Designing a minibinder for an EF-hand protein from Rozella allomycis

The target is an EF-hand calcium-binding domain-containing protein from Rozella allomycis, and the sequence used may represent just one domain. The binder is a helical miniprotein of 68 residues.

Target sequence: MAELIPPFLTPKNQLSPLFEKIFTSIFKKYDLDQDGCLNKSELDAFALATNGEQFEEESLKKILELVEKNEQGFLTLKGFLQMYACQALADKDETWNDLKTHGFSYDYILEKMKRKEPIVPKHQIGRKNKSKKNHK

Starting binder: SEAARRRYAELRERWAQGWVSYLMSRSPLSPEGRQILIEYLADLLRGKHGVPASQAEVEAVVDAAMDQ

Folding the sequences together gives this model.
């Protein structure tokens, strides 16, 4: 049981290699202009898909002071991974819910690992994301 | 309820521990960075998680985590 899927975090509280790759693929889905960073519009799209609502503007300003951002103030991949490392430490269930919303359920990841297949988002019909997040 | 207050206190502590542990593993946390973290965590806890969190309550858990 403990050896099924690796934990989210290394002992140094950084994302493990498996989840670094998974969250990188989620980041790339929203990096529409492929500049390696997420601007405000792309971050809002991520927040809407994941949480059902945009980030509050003041909270976003503060997080962007704490994590890596580029010269234009846009969130880098490394900053995005930092955010999820902190979330995974604080709330593993919420982290699994976010992964599931983006096509990375526990059972799906386990299947891909056992078959040594690339771990890419499970193709999903978009209806499920809206119903799960919008009940708030 | 008392159970809810304990859960709220735990969430404040865990989020503070997570962020402090990560940030300080990279570099010392400046007074400015500390203040930004306190404000961010208070907003995050209140807004996203629905956890009552004054800046004073968050400051206490951040400072406790920094003493680790």
């Amino acid at each position: 049981m403990a050896e099924l899927i690796p934990p989210f975090l290394t002992p140094k509280n950084q994302l493990s290699p498996l989840f670094e790759k998974i969250f990188t693929s989620i980041f790339k889905k929203y990096d529409l202009d492929q500049d390696g960073c997420l601007n405000k519009s792309e971050l809002d799209a991520f927040a809407l898909a994941t949480n059902g609502e945009q980030f509050e503007e003041e909270s976003l300003k503060k997080i962007l002071e704490l994590v890596e951002k580029n010269e234009q103030g846009f969130l880098t991949l490394k900053g995005f991974l930092q955010m999820y490392a902190c979330q995974a430490l604080a709330d593993k269930d919420e982290t699994w819910n976010d992964l599931k919303t983006h096509g990375f359920s526990y059972d799906y990841i386990l299947e891909k690992m056992k078959r040594k297949e690339p771990i890419v988002p499970k193709h999903q019909i978009g209806r499920k994301n809206k119903s799960k997040k919008n009940h708030k | 309820s008392e159970a809810a207050r304990r859960r709220y206190a735990e969430l404040r502590e865990r989020w503070a521990q997570g962020w402090v542990s990560y940030l300080m593993s990279r570099s010392p946390l400046s007074p400015e960075g500390r203040q930004i973290l306190i404000e961010y965590l208070a907003d995050l806890l209140r807004g996203k998680h629905g956890v009552p969190a004054s800046q004073a309550e968050v400051e206490a858990v951040v400072d406790a985590a920094m003493d680790q």

The site on the target is mostly helical, taking in Asn51, the stretch from Ser59 to Leu66 and the stretch from Gln82 to Glu94, with Asn13, Gln14, Val67 and Asp91 in loops. However plausible they seem, all structures and binding effects here are computed, not measured. Replacements are always in the binder, and each variant is built on and compared with the best design so far, the incumbent.

Do p.Trp15Tyr and p.Tyr22Gln weaken or strengthen binding? Both lie in the first helix, and the starting binder has no reliable placement from which to read their contacts. They strengthen predicted binding, and this variant becomes the incumbent. Tyr15 rests on target Ala90 and Asp91, and Gln22 on target Ala85 and Cys86. Smaller side chains may let the helix settle closer, though either replacement could be responsible.

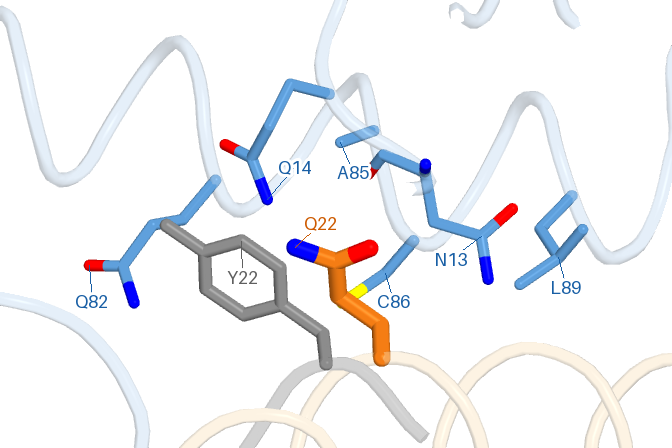
The site of p.Tyr22Gln with target Asn13, Ala85 and Cys86; in close-ups the old side chain is gray, the new one orange and target residues blue. Each close-up shows one of several predicted models, with close polar atoms joined by dashes; the discussion ignores those that don't recur across predictions.

Say we introduce p.Tyr15Ser and p.Lys48Arg: gain, loss or no real change? Tyr15 covers target Ala90 and Asp91, while Lys48, in the second helix, hydrogen-bonds to target Asn51 and forms a salt bridge with Glu94. A large loss is predicted, and the incumbent stays. The model cannot place this variant with confidence. Arginine preserves the charge, so losing the ring's broad packing surface is the likelier cause.

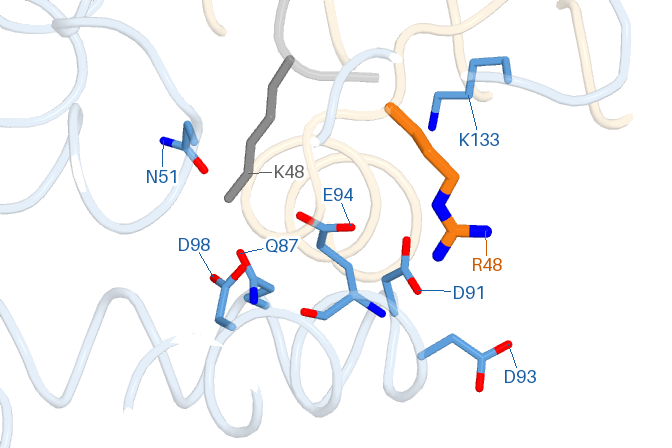
The p.Lys48Arg replacement, overlaid on the earlier pose, with target Asn51 and Glu94.

How would you characterise the effect of p.Gly18Phe with p.Trp19Met? In the first helix, Gly18 grazes target Cys86 and Leu89, and Trp19 lies against target Ile63, Val67 and Cys86. It is very unfavourable: predicted binding suffers and the pair is dropped. No dependable pose remains. Phenylalanine may be too bulky for the gap, and flexible methionine may fill the hydrophobic patch less well than tryptophan.

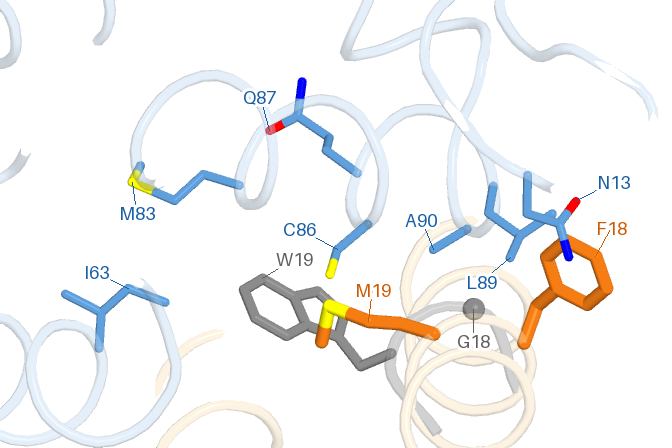
The p.Gly18Phe and p.Trp19Met replacements, overlaid on the earlier pose, with target Ile63, Cys86 and Leu89.

Is complex formation favoured or disfavoured by p.Tyr8Phe and p.Ile36Asn? Tyr8 has no lasting target contact, whereas Ile36, in the second helix, packs against target Lys62, Glu65 and Leu66. It is strongly disfavoured in the prediction, so neither is kept. The binder's position becomes uncertain. Asparagine may be a poor substitute for a branched side chain beside the target's leucine, although an effect of Phe8 cannot be excluded.

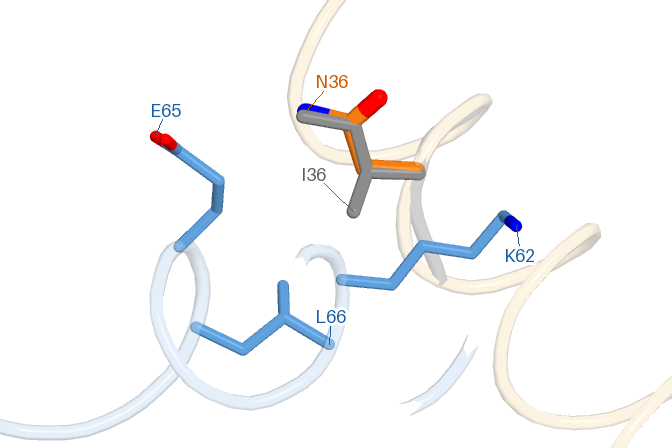
The p.Ile36Asn replacement, overlaid on the earlier pose, with target Lys62, Glu65 and Leu66.

Do p.Arg14Leu and p.Asp43Val weaken or strengthen binding? Arg14, in the first helix, touches target Ala90 and hydrogen-bonds to its backbone; Asp43, in the second, forms a salt bridge with target Lys62. They greatly weaken predicted binding and are discarded. No convincing complex emerges, perhaps because neither hydrocarbon side chain can supply the polar interaction it displaces.

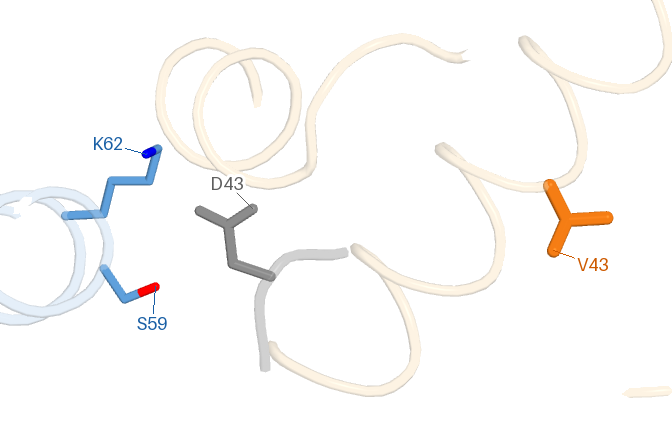
The p.Asp43Val replacement, overlaid on the earlier pose, with target Ser59 and Lys62.

Suppose we make p.Tyr8Glu and p.Glu39Tyr: gain, loss or no real change? Tyr8 makes no steady contact, and Glu39, in the second helix, leans on target Lys62. The computed result is a large loss, leaving the incumbent in place. The docking is unresolved. Trading an acid for a bulky ring beside the lysine may hurt, as might disturbing the binder's own fold at position 8.

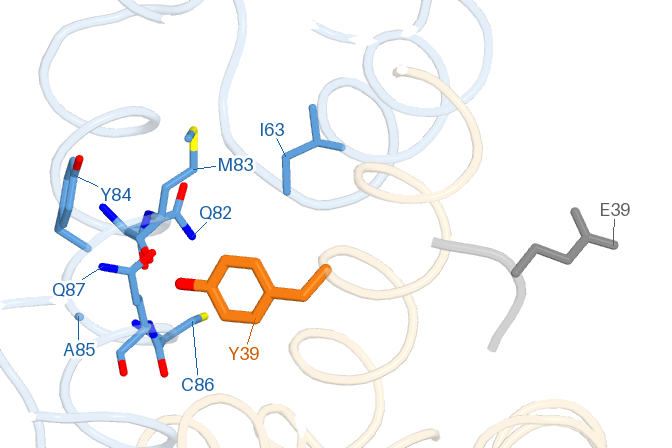
The p.Glu39Tyr replacement, overlaid on the earlier pose, with target Ile63, Gln82 and Cys86.

What is the effect of p.Leu23Tyr with p.Tyr40Ile? Leu23, in the first helix, meets target Leu66, and Tyr40, in the second, spans target Lys62, Ile63 and Leu66. It is highly unfavourable for predicted binding, and both are rejected. The variant finds no secure placement. Enlarging one side chain while shrinking the other probably spoils the fit around the target's leucine.

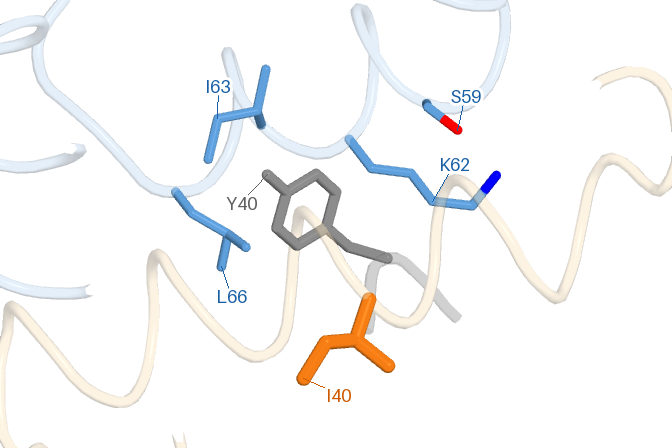
The p.Tyr40Ile replacement, overlaid on the earlier pose, with target Lys62, Ile63 and Leu66.

Is complex formation favoured or disfavoured by p.Tyr15Lys and p.Gln22His? Tyr15 sits on target Ala90 and Asp91, and Gln22 on target Ala85 and Cys86. It is heavily disfavoured in the model, and the incumbent stands. No trustworthy pose survives. Lysine could in principle pair with the aspartate but lacks tyrosine's flat face, and histidine's ring may fit less easily than glutamine.

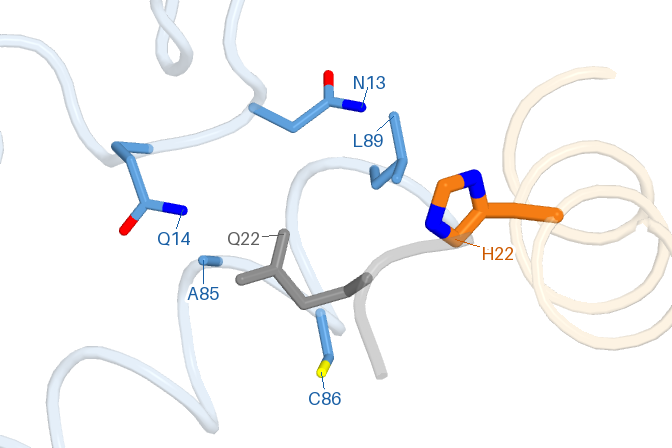
The p.Gln22His replacement, overlaid on the earlier pose, with target Asn13, Ala85 and Cys86.

Does p.Gly18Ala alone weaken or strengthen binding? The glycine only brushes target Cys86 and Leu89. It greatly strengthens predicted binding, giving a new incumbent. Ala18 packs against target Leu89 and Ala90. Its methyl group probably fills a small hydrophobic gap where phenylalanine would be crowded, and alanine also supports a helix better than glycine does.

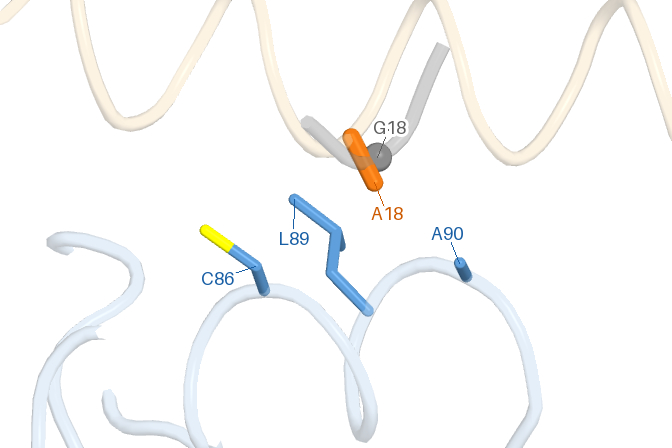
The p.Gly18Ala replacement with target Cys86, Leu89 and Ala90.

Say we introduce p.Asp43Glu and p.Lys48Gln: gain, loss or no real change? Asp43 now hydrogen-bonds to target Ser59 as well as pairing with Lys62. Lys48 hydrogen-bonds to target Asn51 and Gln87 and pairs with Glu94. A large loss is predicted, so neither goes forward. The pose is no longer reliable. Glutamine cannot form a salt bridge, and glutamate, though still acidic, may overreach the aspartate's partners.

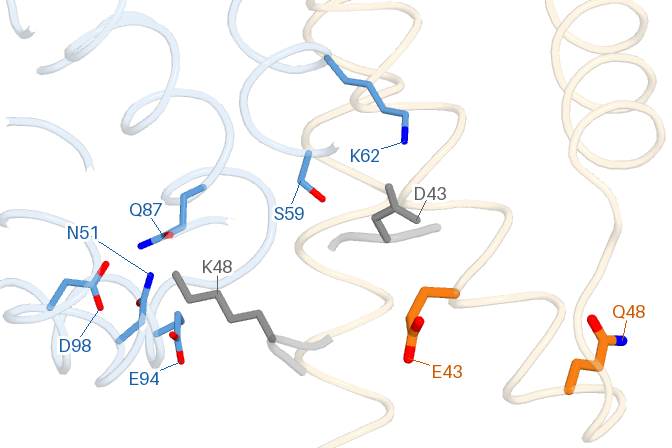
The p.Asp43Glu and p.Lys48Gln replacements, overlaid on the earlier pose, with target Ser59, Lys62 and Glu94.

How would you characterise p.Tyr15Asp with p.Lys48Glu? Tyr15 now adds a hydrogen bond with target Asp91 to its packing, and Lys48 pairs with target Glu94. The pair is very unfavourable: modelled binding suffers and the incumbent remains. No clear binding mode appears. Each replacement would put an acid beside a target acid, so repulsion is a reasonable explanation.

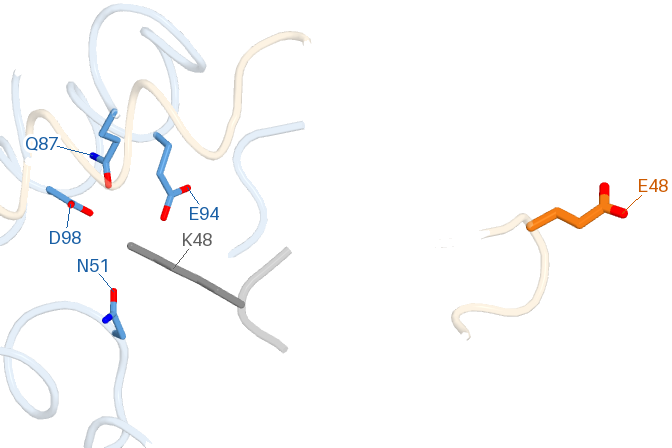
The p.Lys48Glu replacement, overlaid on the earlier pose, with target Asn51, Glu94 and Asp98.

Is complex formation favoured or disfavoured by p.Arg14Gln and p.Lys48Arg? Arg14 only skims target Ala90 in this incumbent, while Lys48 engages target Asn51, Gln87 and Glu94. It is predicted to be strongly disfavoured, and the variant is set aside. Its placement is uncertain. Losing a positive charge near the target's acidic residues could matter at position 14, but that faint contact hardly explains so large a drop.

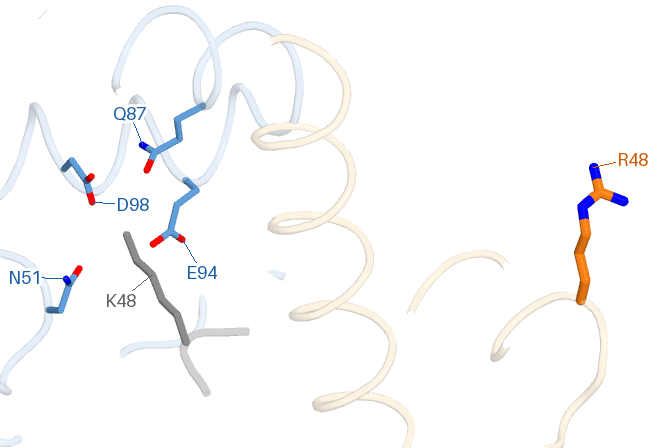
The p.Lys48Arg replacement, overlaid on the earlier pose, with target Asn51, Gln87 and Glu94.

Do p.Ile36Leu and p.Glu39Tyr weaken or strengthen binding? Ile36 touches target Lys62, Glu65 and Leu66, and Glu39 shares the lysine. They sharply weaken predicted binding and are not retained. The model offers no firm pose. Tyr39 has now appeared in two unsuccessful variants, which casts suspicion on it, though leucine's different branching may contribute.

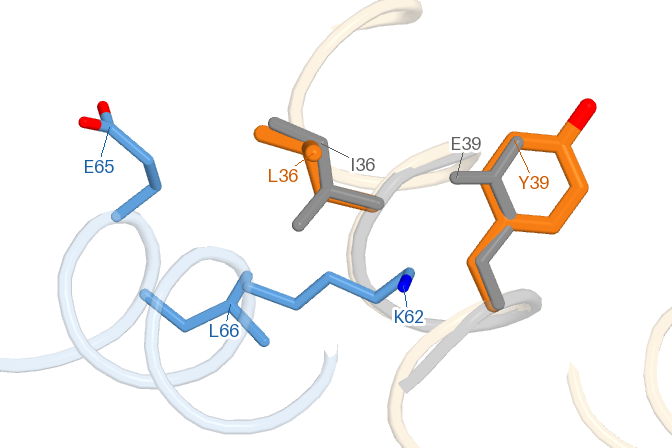
The p.Ile36Leu and p.Glu39Tyr replacements with target Lys62, Glu65 and Leu66.

Suppose we make p.Gln22Lys and p.Ile36Thr: gain, loss or no real change? Gln22 now hydrogen-bonds to the backbone of target Asn13 while resting on Ala85 and Cys86; Ile36 lies against target Lys62, Glu65 and Leu66. The prediction is a large loss, and the incumbent holds. The complex is poorly defined. Threonine keeps isoleucine's branching, so a charge in glutamine's snug position seems the likelier problem.

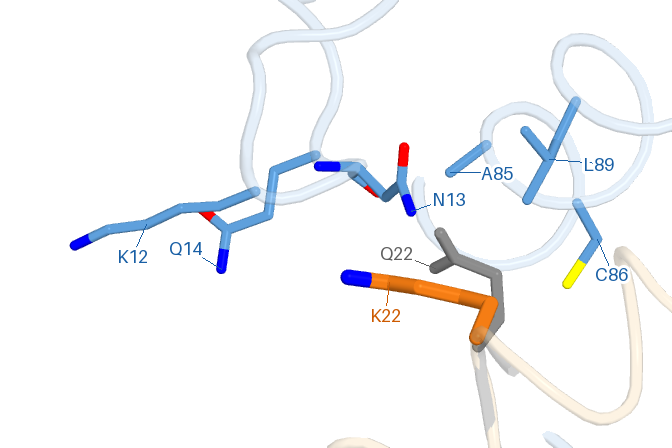
The p.Gln22Lys replacement, overlaid on the earlier pose, with target Asn13, Ala85 and Cys86.

What is the effect of p.Ile36Thr with p.Lys48Arg? Ile36 contacts target Lys62, Glu65 and Leu66, and Lys48 contacts target Asn51, Gln87 and Glu94. It is favourable: predicted binding improves, and this becomes the incumbent. Thr36 preserves the packing and adds a hydrogen bond to target Glu65. Arg48 keeps the bond to target Asn51 and the salt bridge with Glu94 but gives up Gln87. Elsewhere, binder Arg14 and Gln22 gain packing on target Ala90 and Asn13 respectively, while binder His49 leaves target Glu94.

The new hydroxyl may help, but the credit cannot be divided. Both replacements appeared in earlier losses, which suggests that their companions, binder Ser15, Gln14 and Lys22, did the damage.

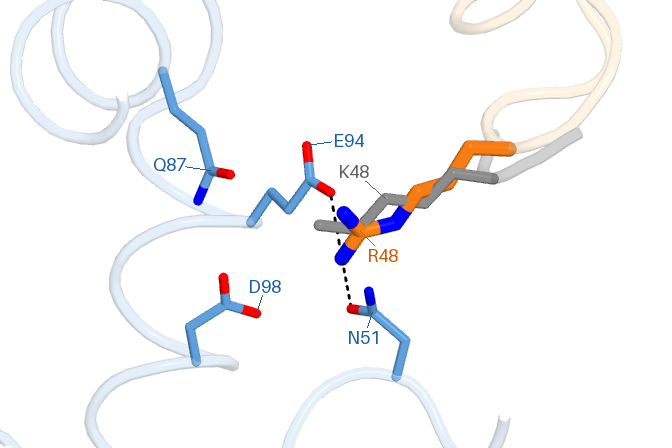
The p.Lys48Arg replacement with target Asn51, Gln87 and Glu94.

Is complex formation favoured or disfavoured by p.Gln22Phe and p.Leu37Ala? Gln22 fits among target Asn13, Ala85 and Cys86, and Leu37, in the second helix, packs against target Leu66. It is strongly disfavoured in the calculation, so both are dropped. No credible pose is found. Phenylalanine cannot make glutamine's hydrogen bond, and alanine is probably too short to reach the target's leucine.

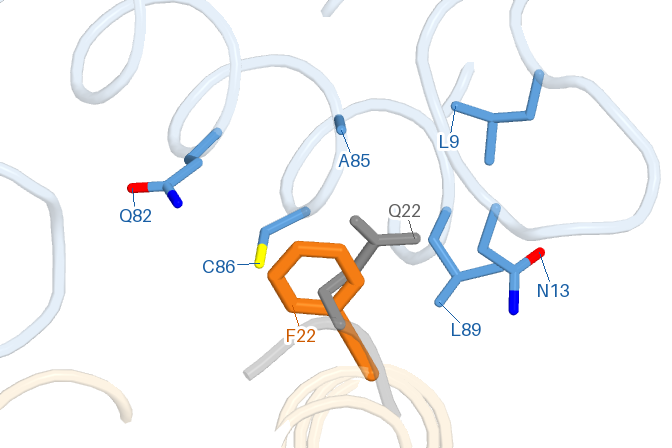
The p.Gln22Phe replacement with target Asn13, Ala85 and Cys86.

Do p.Leu11Lys and p.Ala60Arg weaken or strengthen binding? Neither Leu11, in the first helix, nor Ala60, in the third, has a persistent target contact. They strengthen predicted binding, and both pass into a new incumbent. Lys11 forms a salt bridge with target Asp91, binder His49 returns to target Glu94, and Arg60 makes no steady contact. The new charge pair is a plausible cause, though it is not tested alone.

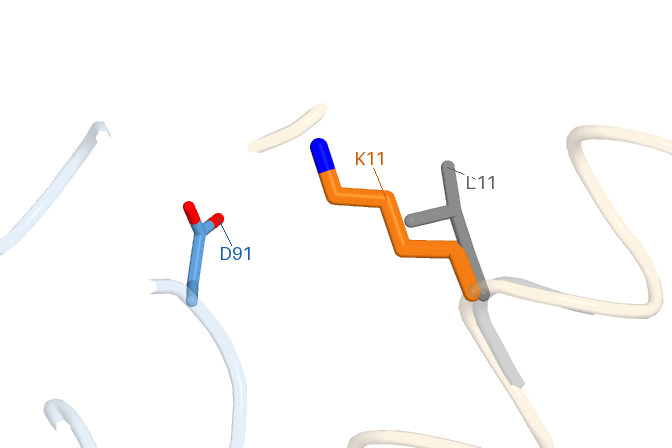
The p.Leu11Lys replacement with target Asp91.

Say we introduce p.Leu23Arg and p.Arg26His: gain, loss or no real change? Leu23 touches target Leu66, while Arg26, later in the same helix, rests on target Gln82 near the like charge of target Lys78. A large loss is predicted, and the incumbent is unchanged. The binder has no assured placement. Any relief of repulsion is probably outweighed by putting a charge against the target's leucine or by losing Arg26's reach.

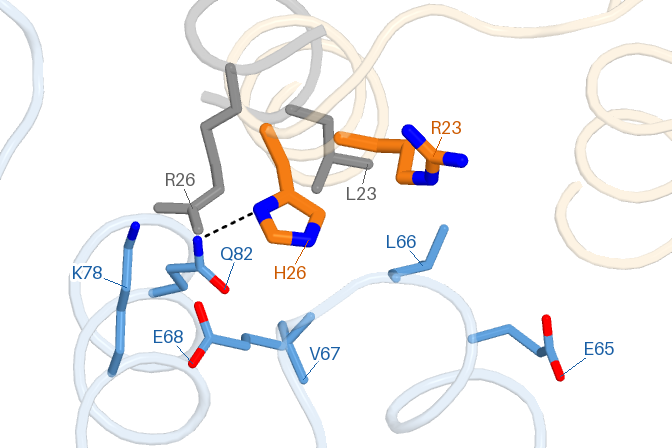
The p.Leu23Arg and p.Arg26His replacements with target Leu66, Lys78 and Gln82.

How would you characterise p.Arg12Ile with p.Gly33Ile? Arg12, in the first helix, has no stable target contact, and Gly33, in the second, grazes target Leu66. The pair is favourable: predicted binding improves and both are kept. Ile12 makes no lasting contact, and Ile33 only brushes target Glu65 and Leu66. Binder Trp19 gains packing on target Leu66 and Val67, while Arg14 and Gln22 lose some packing and Arg48 loses a salt bridge with target Asp98. The new side chains' contacts do not explain the gain, which may reflect a small shift of the helices.

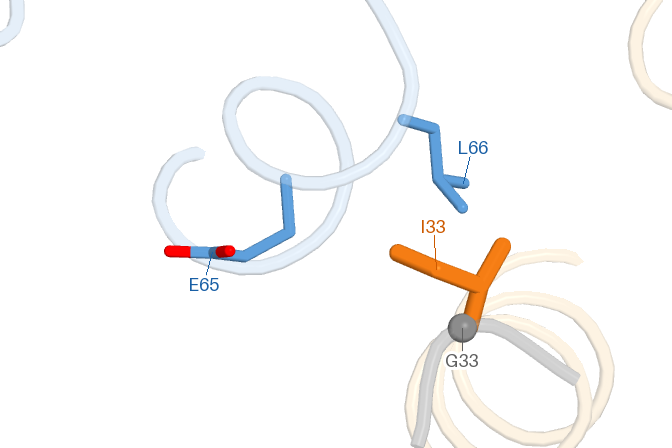
The p.Gly33Ile replacement with target Glu65 and Leu66.

This last variant is the best overall, with a confidently modelled interface and far better predicted binding than the start. It carries p.Leu11Lys, p.Arg12Ile, p.Trp15Tyr, p.Gly18Ala, p.Tyr22Gln, p.Gly33Ile, p.Ile36Thr, p.Lys48Arg and p.Ala60Arg.

Final binder: SEAARRRYAEKIERYAQAWVSQLMSRSPLSPEIRQTLIEYLADLLRGRHGVPASQAEVERVVDAAMDQ

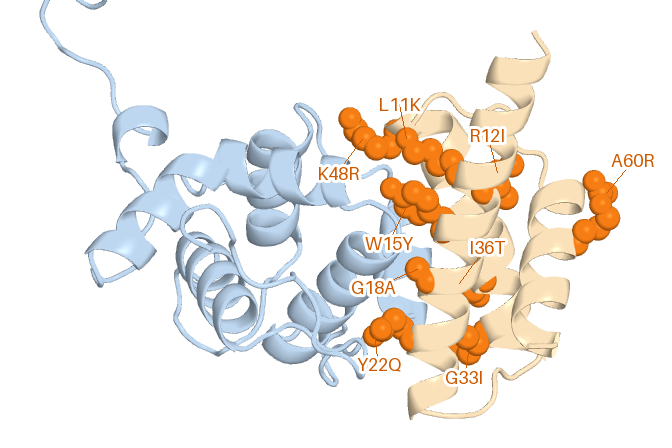
The whole final complex, with the target pale blue, the binder pale orange and side chains that differ from the start as orange spheres.

The predictions favour a binder that covers the target's hydrophobic surface with two closely fitted helices. Binder Trp19, Leu23, Leu37 and Tyr40 surround target Leu66, with the two aromatics also reaching Ile63, and the small, branched Thr36 sits at the edge. Alanine at binder position 18, against target Leu89 and Ala90, is the only improvement shown in isolation. Nearby, the models favour tyrosine at 15 over target Ala90 and Asp91, and neutral glutamine at 22 to bond with the backbone of target Asn13.

Around this core they favour complementary polar groups: binder Lys11 for target Asp91, Glu39 and Asp43 beside target Lys62, and Arg14 and Arg26 for the target backbone at Ala90 and Leu66. Position 48 appears to suit lysine or arginine, although in the final model Arg48 only packs on target Asn51, with binder His49 resting on target Glu94. Since most replacements came in pairs, the cautions are inferences: avoid bulk at binder positions 18 and 39, rings or positive charge at 22, acids facing target Asp91 and Glu94, and shrinking or charging the large hydrophobic side chains around target Leu66.